User: A tryptophan stands out in a loop at this site on the nitrite reductase (NAD(P)H) small subunit from Alteromonadales. What are we starting with?

Target: MSTEQNWTDICHFNDLVDNSGVCALVKEQQVAIFKVLEKGQAHFYAISNWDPIGKANVLYRGLIGSVADKTVIISPLYKQRYCLTSGECLDDEARKVSVYDVRVEGDKVQLAVA

Starting 64-residue minibinder: QGPFESLEDMKRFFLEVYEEQHKVFGLSYEYNIKDLEVVIEEFEDPEEIEVLKEVLEELKKKAQ

Modelled complex:
């Protein structure tokens, strides 16, 4: 029985700019990936790039923020705030974006997509 | 009242998004055309739709 996971290489660690996002197309899914510095330590997050309120694949261009100890992305369209760990919209409890597992392995940022 | 100060700002934003997606992140112009066609179907404001169609025409020219 295999214990392998479907990890996809996205980019080198050095390709990510601190406190910014990129987009990647993996298995026909457009994913926004963010590198966030918190207290001098890099954290990586991945969510769907589709803004369900703004109706466009733009979340990678959002502004990173913090609300009540939650790291959020602020959509560049209508400024809704999505929690980067849960995918929940802080401004509309009925809305959520998909969250993906992301890791750094060696010098590569990797995304798990089912 | 939309998320942009002007329709020109909206046009510039979407042109930048699709150009960056192609040149930096490697998405084909053909994929970006399909993506924008879906986006256009979700919009309701005729002036915003017209701007997005202008962006679409720019992507089609680049795909040729």
């Amino acid at each position: 029985m295999s214990t392998e996971q479907n990890w996809t290489d996205i980019c080198h660690f050095n390709d990510l700019v601190d406190n910014s996002g990129v987009c990647a197309l993996v298995k026909e899914q457009q994913v926004a990936i963010f590198k966030v510095l918190e207290k001098g330590q890099a954290h990586f997050y991945a969510i769907s790039n589709w803004d369900p309120i703004g109706k466009a694949n733009v979340l990678y261009r959002g502004l990173i923020g913090s609300v009540a100890d939650k790291t959020v992305i602020i959509s560049p369209l209508y400024k809704q705030r999505y929690c980067l760990t849960s995918g929940e919209c802080l401004d509309d409890e009925a809305r959520k974006v998909s969250v993906y597992d992301v890791r750094v392995e060696g010098d590569k940022v990797q995304l798990a997509v089912a | 009242q939309g998320p942009f100060e002007s329709l020109e700002d909206m046009k510039r934003f979407f042109l930048e998004v699709y150009e960056e997606q192609h040149k930096v992140f490697g998405l084909s112009y053909e994929y970006n055309i399909k993506d924008l066609e879906v986006v256009i179907e979700e919009f309701e404001d005729p002036e915003e739709i017209e701007v997005l169609k202008e962006v679409l025409e720019e992507l089609k020219k680049k795909a040729q």

Model: That is target W50, which meets the binder's second helix, while target Y60 and R61 meet the first. All structures and outcomes here are model predictions, untested by experiment. Each round mutates the parent, the best binder so far.

User: Predict how F25V+Y31F affects complex formation.

Model: It is predicted to be strongly disfavoured, with no reliable pose. Valine shrinks a loop side chain resting on target V22, C23 and Y60, while phenylalanine removes helix 2's hydrogen bond to target Q30. Either could matter.

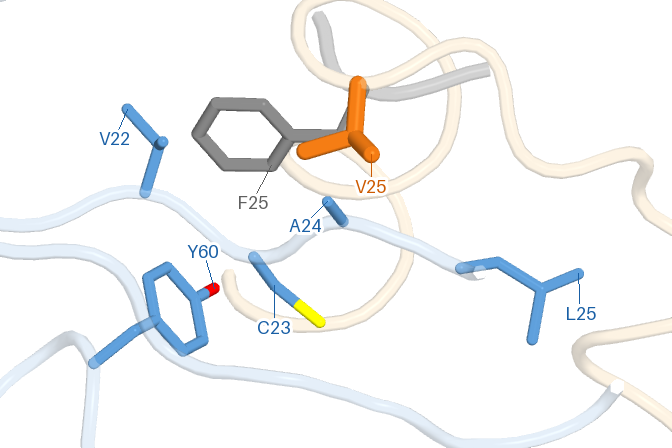
F25V near target V22, C23 and Y60, with old side chains gray, new ones orange and target residues blue. Each close-up shows one of several predicted models, with close polar atoms joined by dashes; some don't hold up in repeat predictions, and the text doesn't count them.

User: If I introduce F4R+F13L, does binding go down?

Model: Yes, predicted binding drops sharply. Loop residue 4 lets go of target L77, and in helix 1, leucine keeps target P76 and L77 but loses V58. Binder P3 also detaches. This greasy patch may need the aromatic bulk.

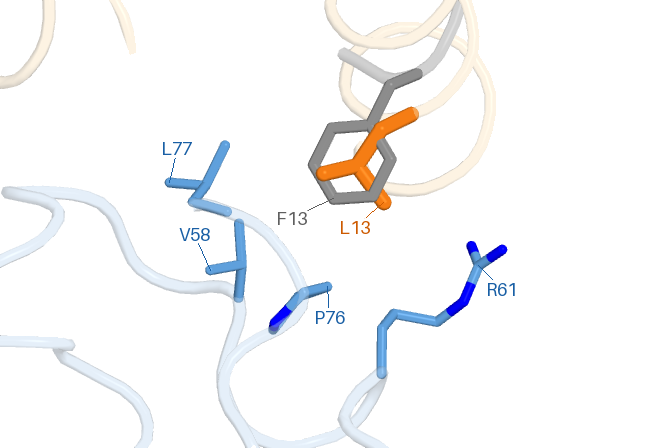
F13L near target V58, P76 and L77.

User: Characterise the effect of E20D+F43M.

Model: Very unfavourable: modelled binding suffers. In helix 1, the shorter aspartate keeps the hydrogen bond to target Y60 and salt bridge to R61, but stops packing against Y60. Loop residue 43 loses its faint touch on target G54 and K55. Charge alone may not suffice at position 20.

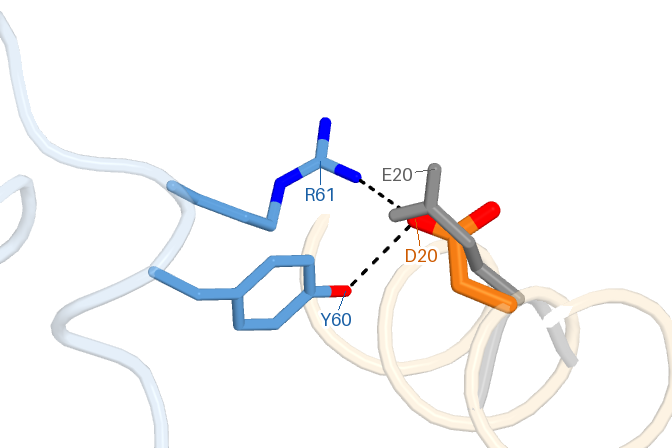
E20D beside target Y60 and R61.

User: What does V17W+D35L do to complex formation?

Model: It is predicted to be heavily disfavoured, leaving no dependable placement. Tryptophan may crowd the spot where helix 1's valine meets target R61, and leucine cannot replace helix 2's hydrogen bond to target N57.

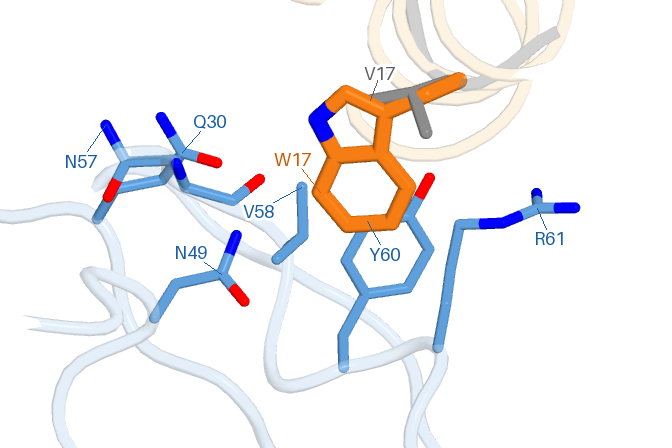
V17W overlaid on the parent's pose, near target V58, Y60 and R61.

User: Does binding fall with E16V+E20F?

Model: Yes, steeply in the prediction, and the pose becomes uncertain. Both helix 1 glutamates form salt bridges with target R61, so hydrophobic replacements plausibly leave its positive charge unpartnered.

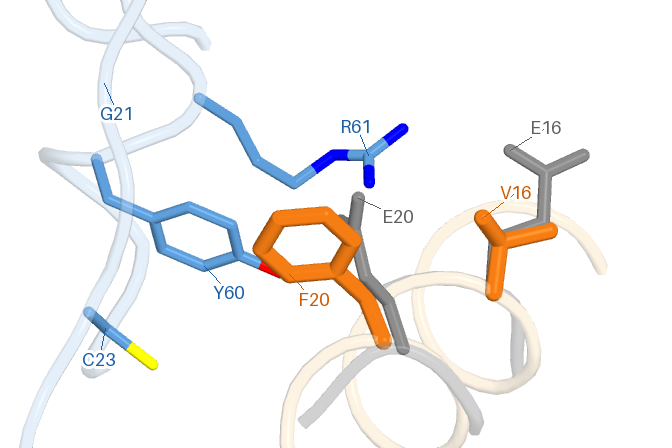
E16V+E20F overlaid on the parent's pose, near target Y60 and R61.

User: How would you characterise F4S+Y31R?

Model: Very unfavourable for predicted binding, with no trustworthy pose. The original rings cover target L77 and L25 respectively. Small serine and charged arginine are probably poorer partners for leucines.

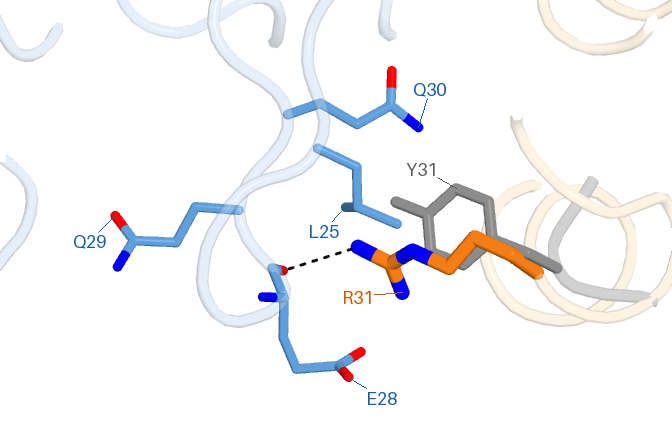
Y31R near target L25 and Q30.

User: What is the prediction for V39Y+E42Q?

Model: Complex formation is predicted to be strongly disfavoured, and no clear arrangement emerges. On helix 2, tyrosine may be too large for valine's place against target W50 and A56, while glutamine gives up the salt bridge to target K55.

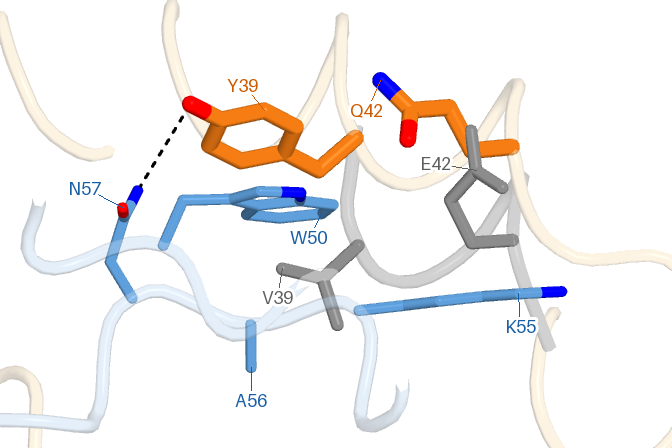
V39Y+E42Q near target W50, K55 and A56.

User: If I try E20Y+Y31F, does binding weaken?

Model: Yes, predicted binding plunges, without a credible pose. Position 20 loses the charge facing target R61, and position 31 the hydroxyl facing target Q30. Y31F again has a companion, so its own cost is unknown.

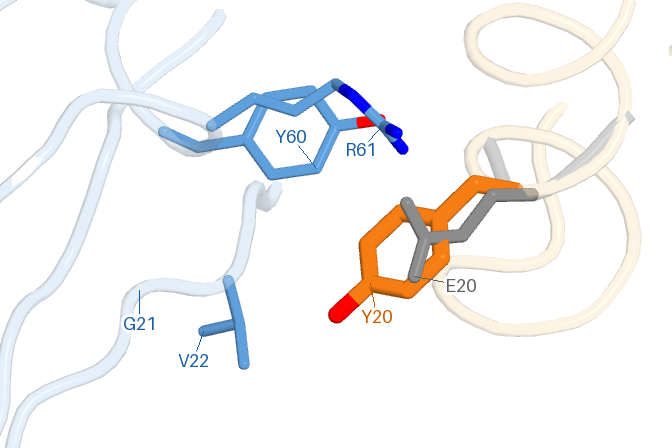
E20Y overlaid on the parent's pose, near target Y60 and R61.

User: Characterise D35N+E42L.

Model: Very unfavourable: computed binding suffers and the placement is unresolved. Helix 2 loses two negative charges. Asparagine could still hydrogen-bond to target N57 and leucine could cover W50, but neither can form a salt bridge with target K55.

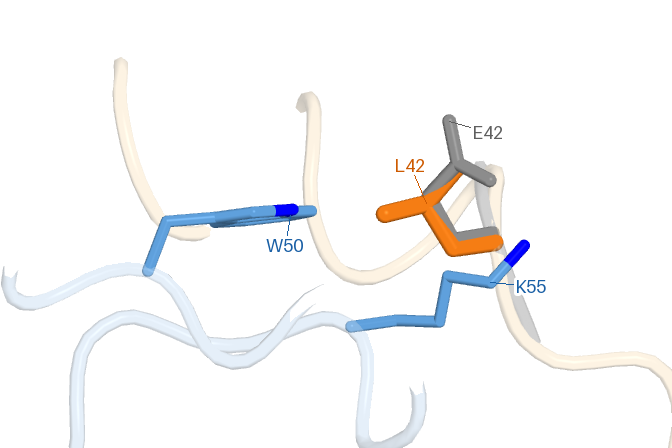
E42L overlaid on the parent's pose, near target W50 and K55.

User: Predict the outcome of F13Y+E20L.

Model: The complex is predicted to be heavily disfavoured, with no settled pose. Tyrosine adds a hydroxyl among nonpolar target V58, P76 and L77, while leucine removes the polar links to target Y60 and R61. Both are plausible mismatches.

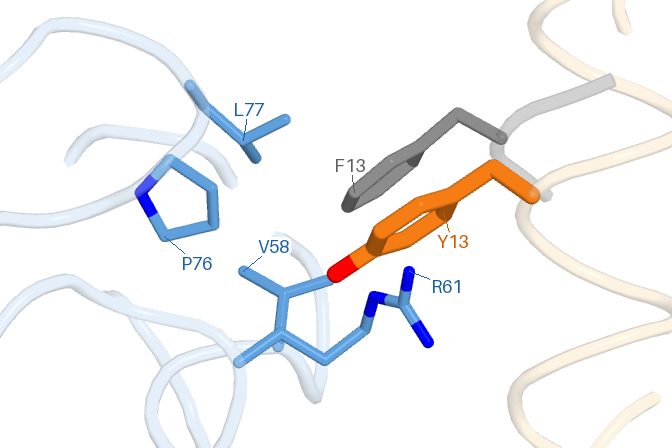
F13Y near target V58, P76 and L77.

User: Does F25Q+V38A lower binding?

Model: Yes, modelled binding falls a long way, and the binder sits differently. Residue 25 leaves target V22, C23 and Y60 to hydrogen-bond with the backbone of target I64. Helix 2's residue 38 no longer grazes target W50. Losing the ring may loosen the original pose.

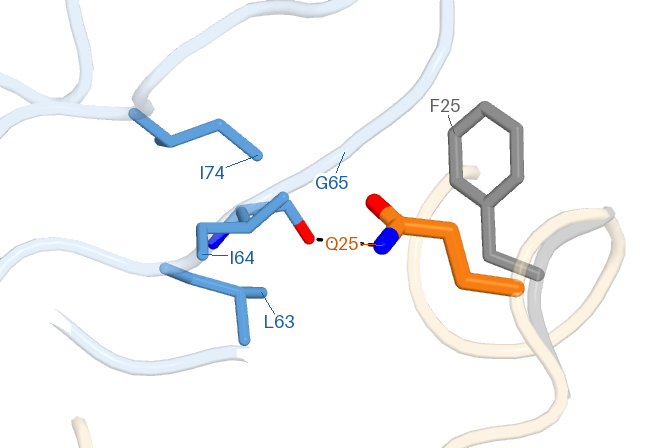
F25Q near target L63, I64 and G65, with the parent overlaid on the new pose.

User: What is the effect of E16D+V24M?

Model: Favourable: predicted binding improves, and this becomes the parent. D16 only brushes target R61, giving up its salt bridge, and loop residue 24 has no stable contact before or after. Binder F43 now packs against target K55, but the contacts do not clearly explain the gain.

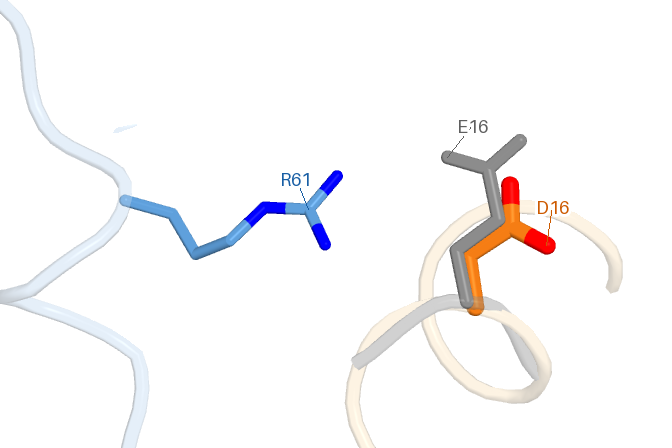
E16D beside target R61.

User: How does Q1G+F25P affect complex formation?

Model: It is predicted to be strongly disfavoured, with no convincing pose. Glycine replaces a terminal residue that skims target Y78. Proline constrains the loop and removes the ring lying on target V22, C23 and Y60.

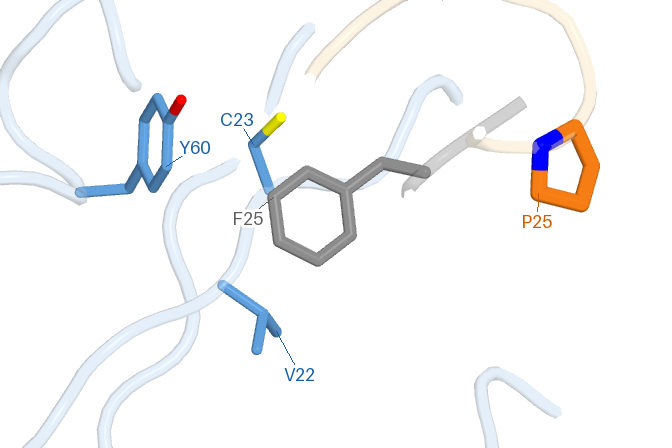
F25P overlaid on the parent's pose, near target V22, C23 and Y60.

User: And with F25P+F43Y, does binding go down?

Model: No, predicted binding goes up, making this the parent. P25 packs against target I10 and A24 and forms a backbone hydrogen bond with target L25, while binder M24 takes over the old ring's contacts. Y43 keeps target K55 and adds a hydrogen bond to G54's backbone, though binder Y31 loses its bond to target Q30. Proline also features in the previous round, so its effect seems to depend on context, and neither mutation earns sole credit.

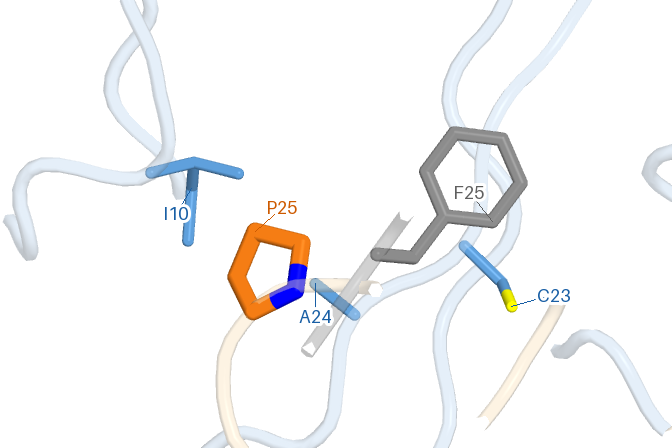
F25P near target I10, C23 and A24, with the previous parent overlaid on the new pose.

User: Characterise the effect of P25K+Y31H.

Model: Very unfavourable: expected binding suffers, and the pose is indeterminate. Flexible lysine may undo the loop shape that fits target I10, A24 and L25, while histidine offers target L25 a smaller, more polar ring.

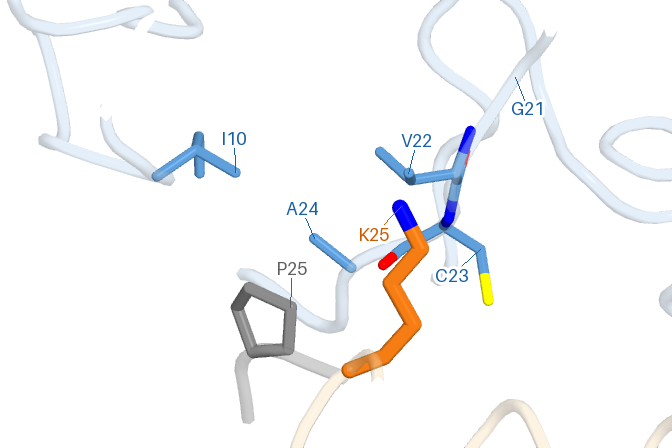
P25K overlaid on the parent's pose, near target I10, C23 and A24.

User: Predict the outcome of E20R+L27V.

Model: Complex formation is predicted to be heavily disfavoured, and the pose changes. Residue 20 leaves target Y60 and R61 for target V17, possibly through charge repulsion. Loop residue L27 packs against target A24, L25 and Q30, whereas the shorter valine only grazes target C23, A24 and L25.

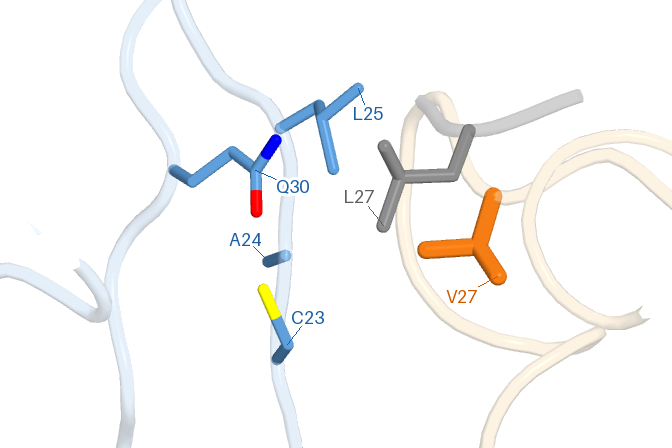
L27V near target A24, L25 and Q30.

User: Which design comes out best, and what does this target want?

Model: The best carries E16D+V24M+F25P+F43Y, with a confidently modelled interface and far better predicted binding than the start.

Its sequence: QGPFESLEDMKRFFLDVYEEQHKMPGLSYEYNIKDLEVVIEEYEDPEEIEVLKEVLEELKKKAQ

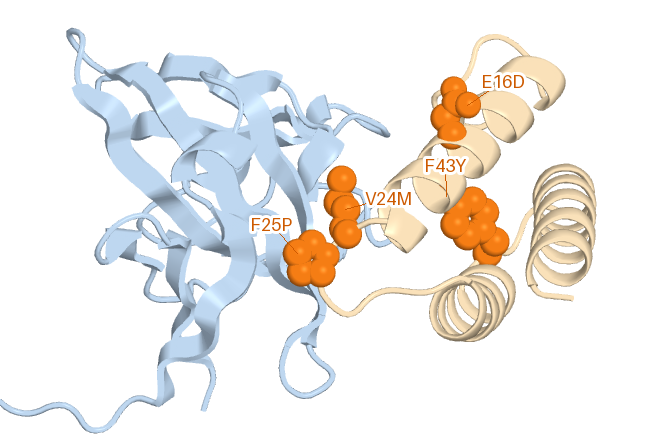
The final complex, target pale blue and binder pale orange, with changed side chains as orange spheres.

Because mutations come in pairs, individual preferences are inferences. The predictions favour binder phenylalanines at 4 and 13 over the hydrophobic patch around target L77, and glutamate at 20 against target Y60 and R61. Binder Q21, never varied, hydrogen-bonds to target Q30 and the N57 backbone. Nonpolar M24, P25 and L27, with aromatic Y31, cover the target strand from V22 to L25.

Further along, they favour binder D35 for hydrogen bonding to target N57, compact V39 and acidic E42 around target W50 and K55, and Y43 reaching the target's G54 backbone. They argue against bulky rings at binder positions 17 and 39, neutralising 35 and 42, shortening 27, or replacing E20, even with aspartate.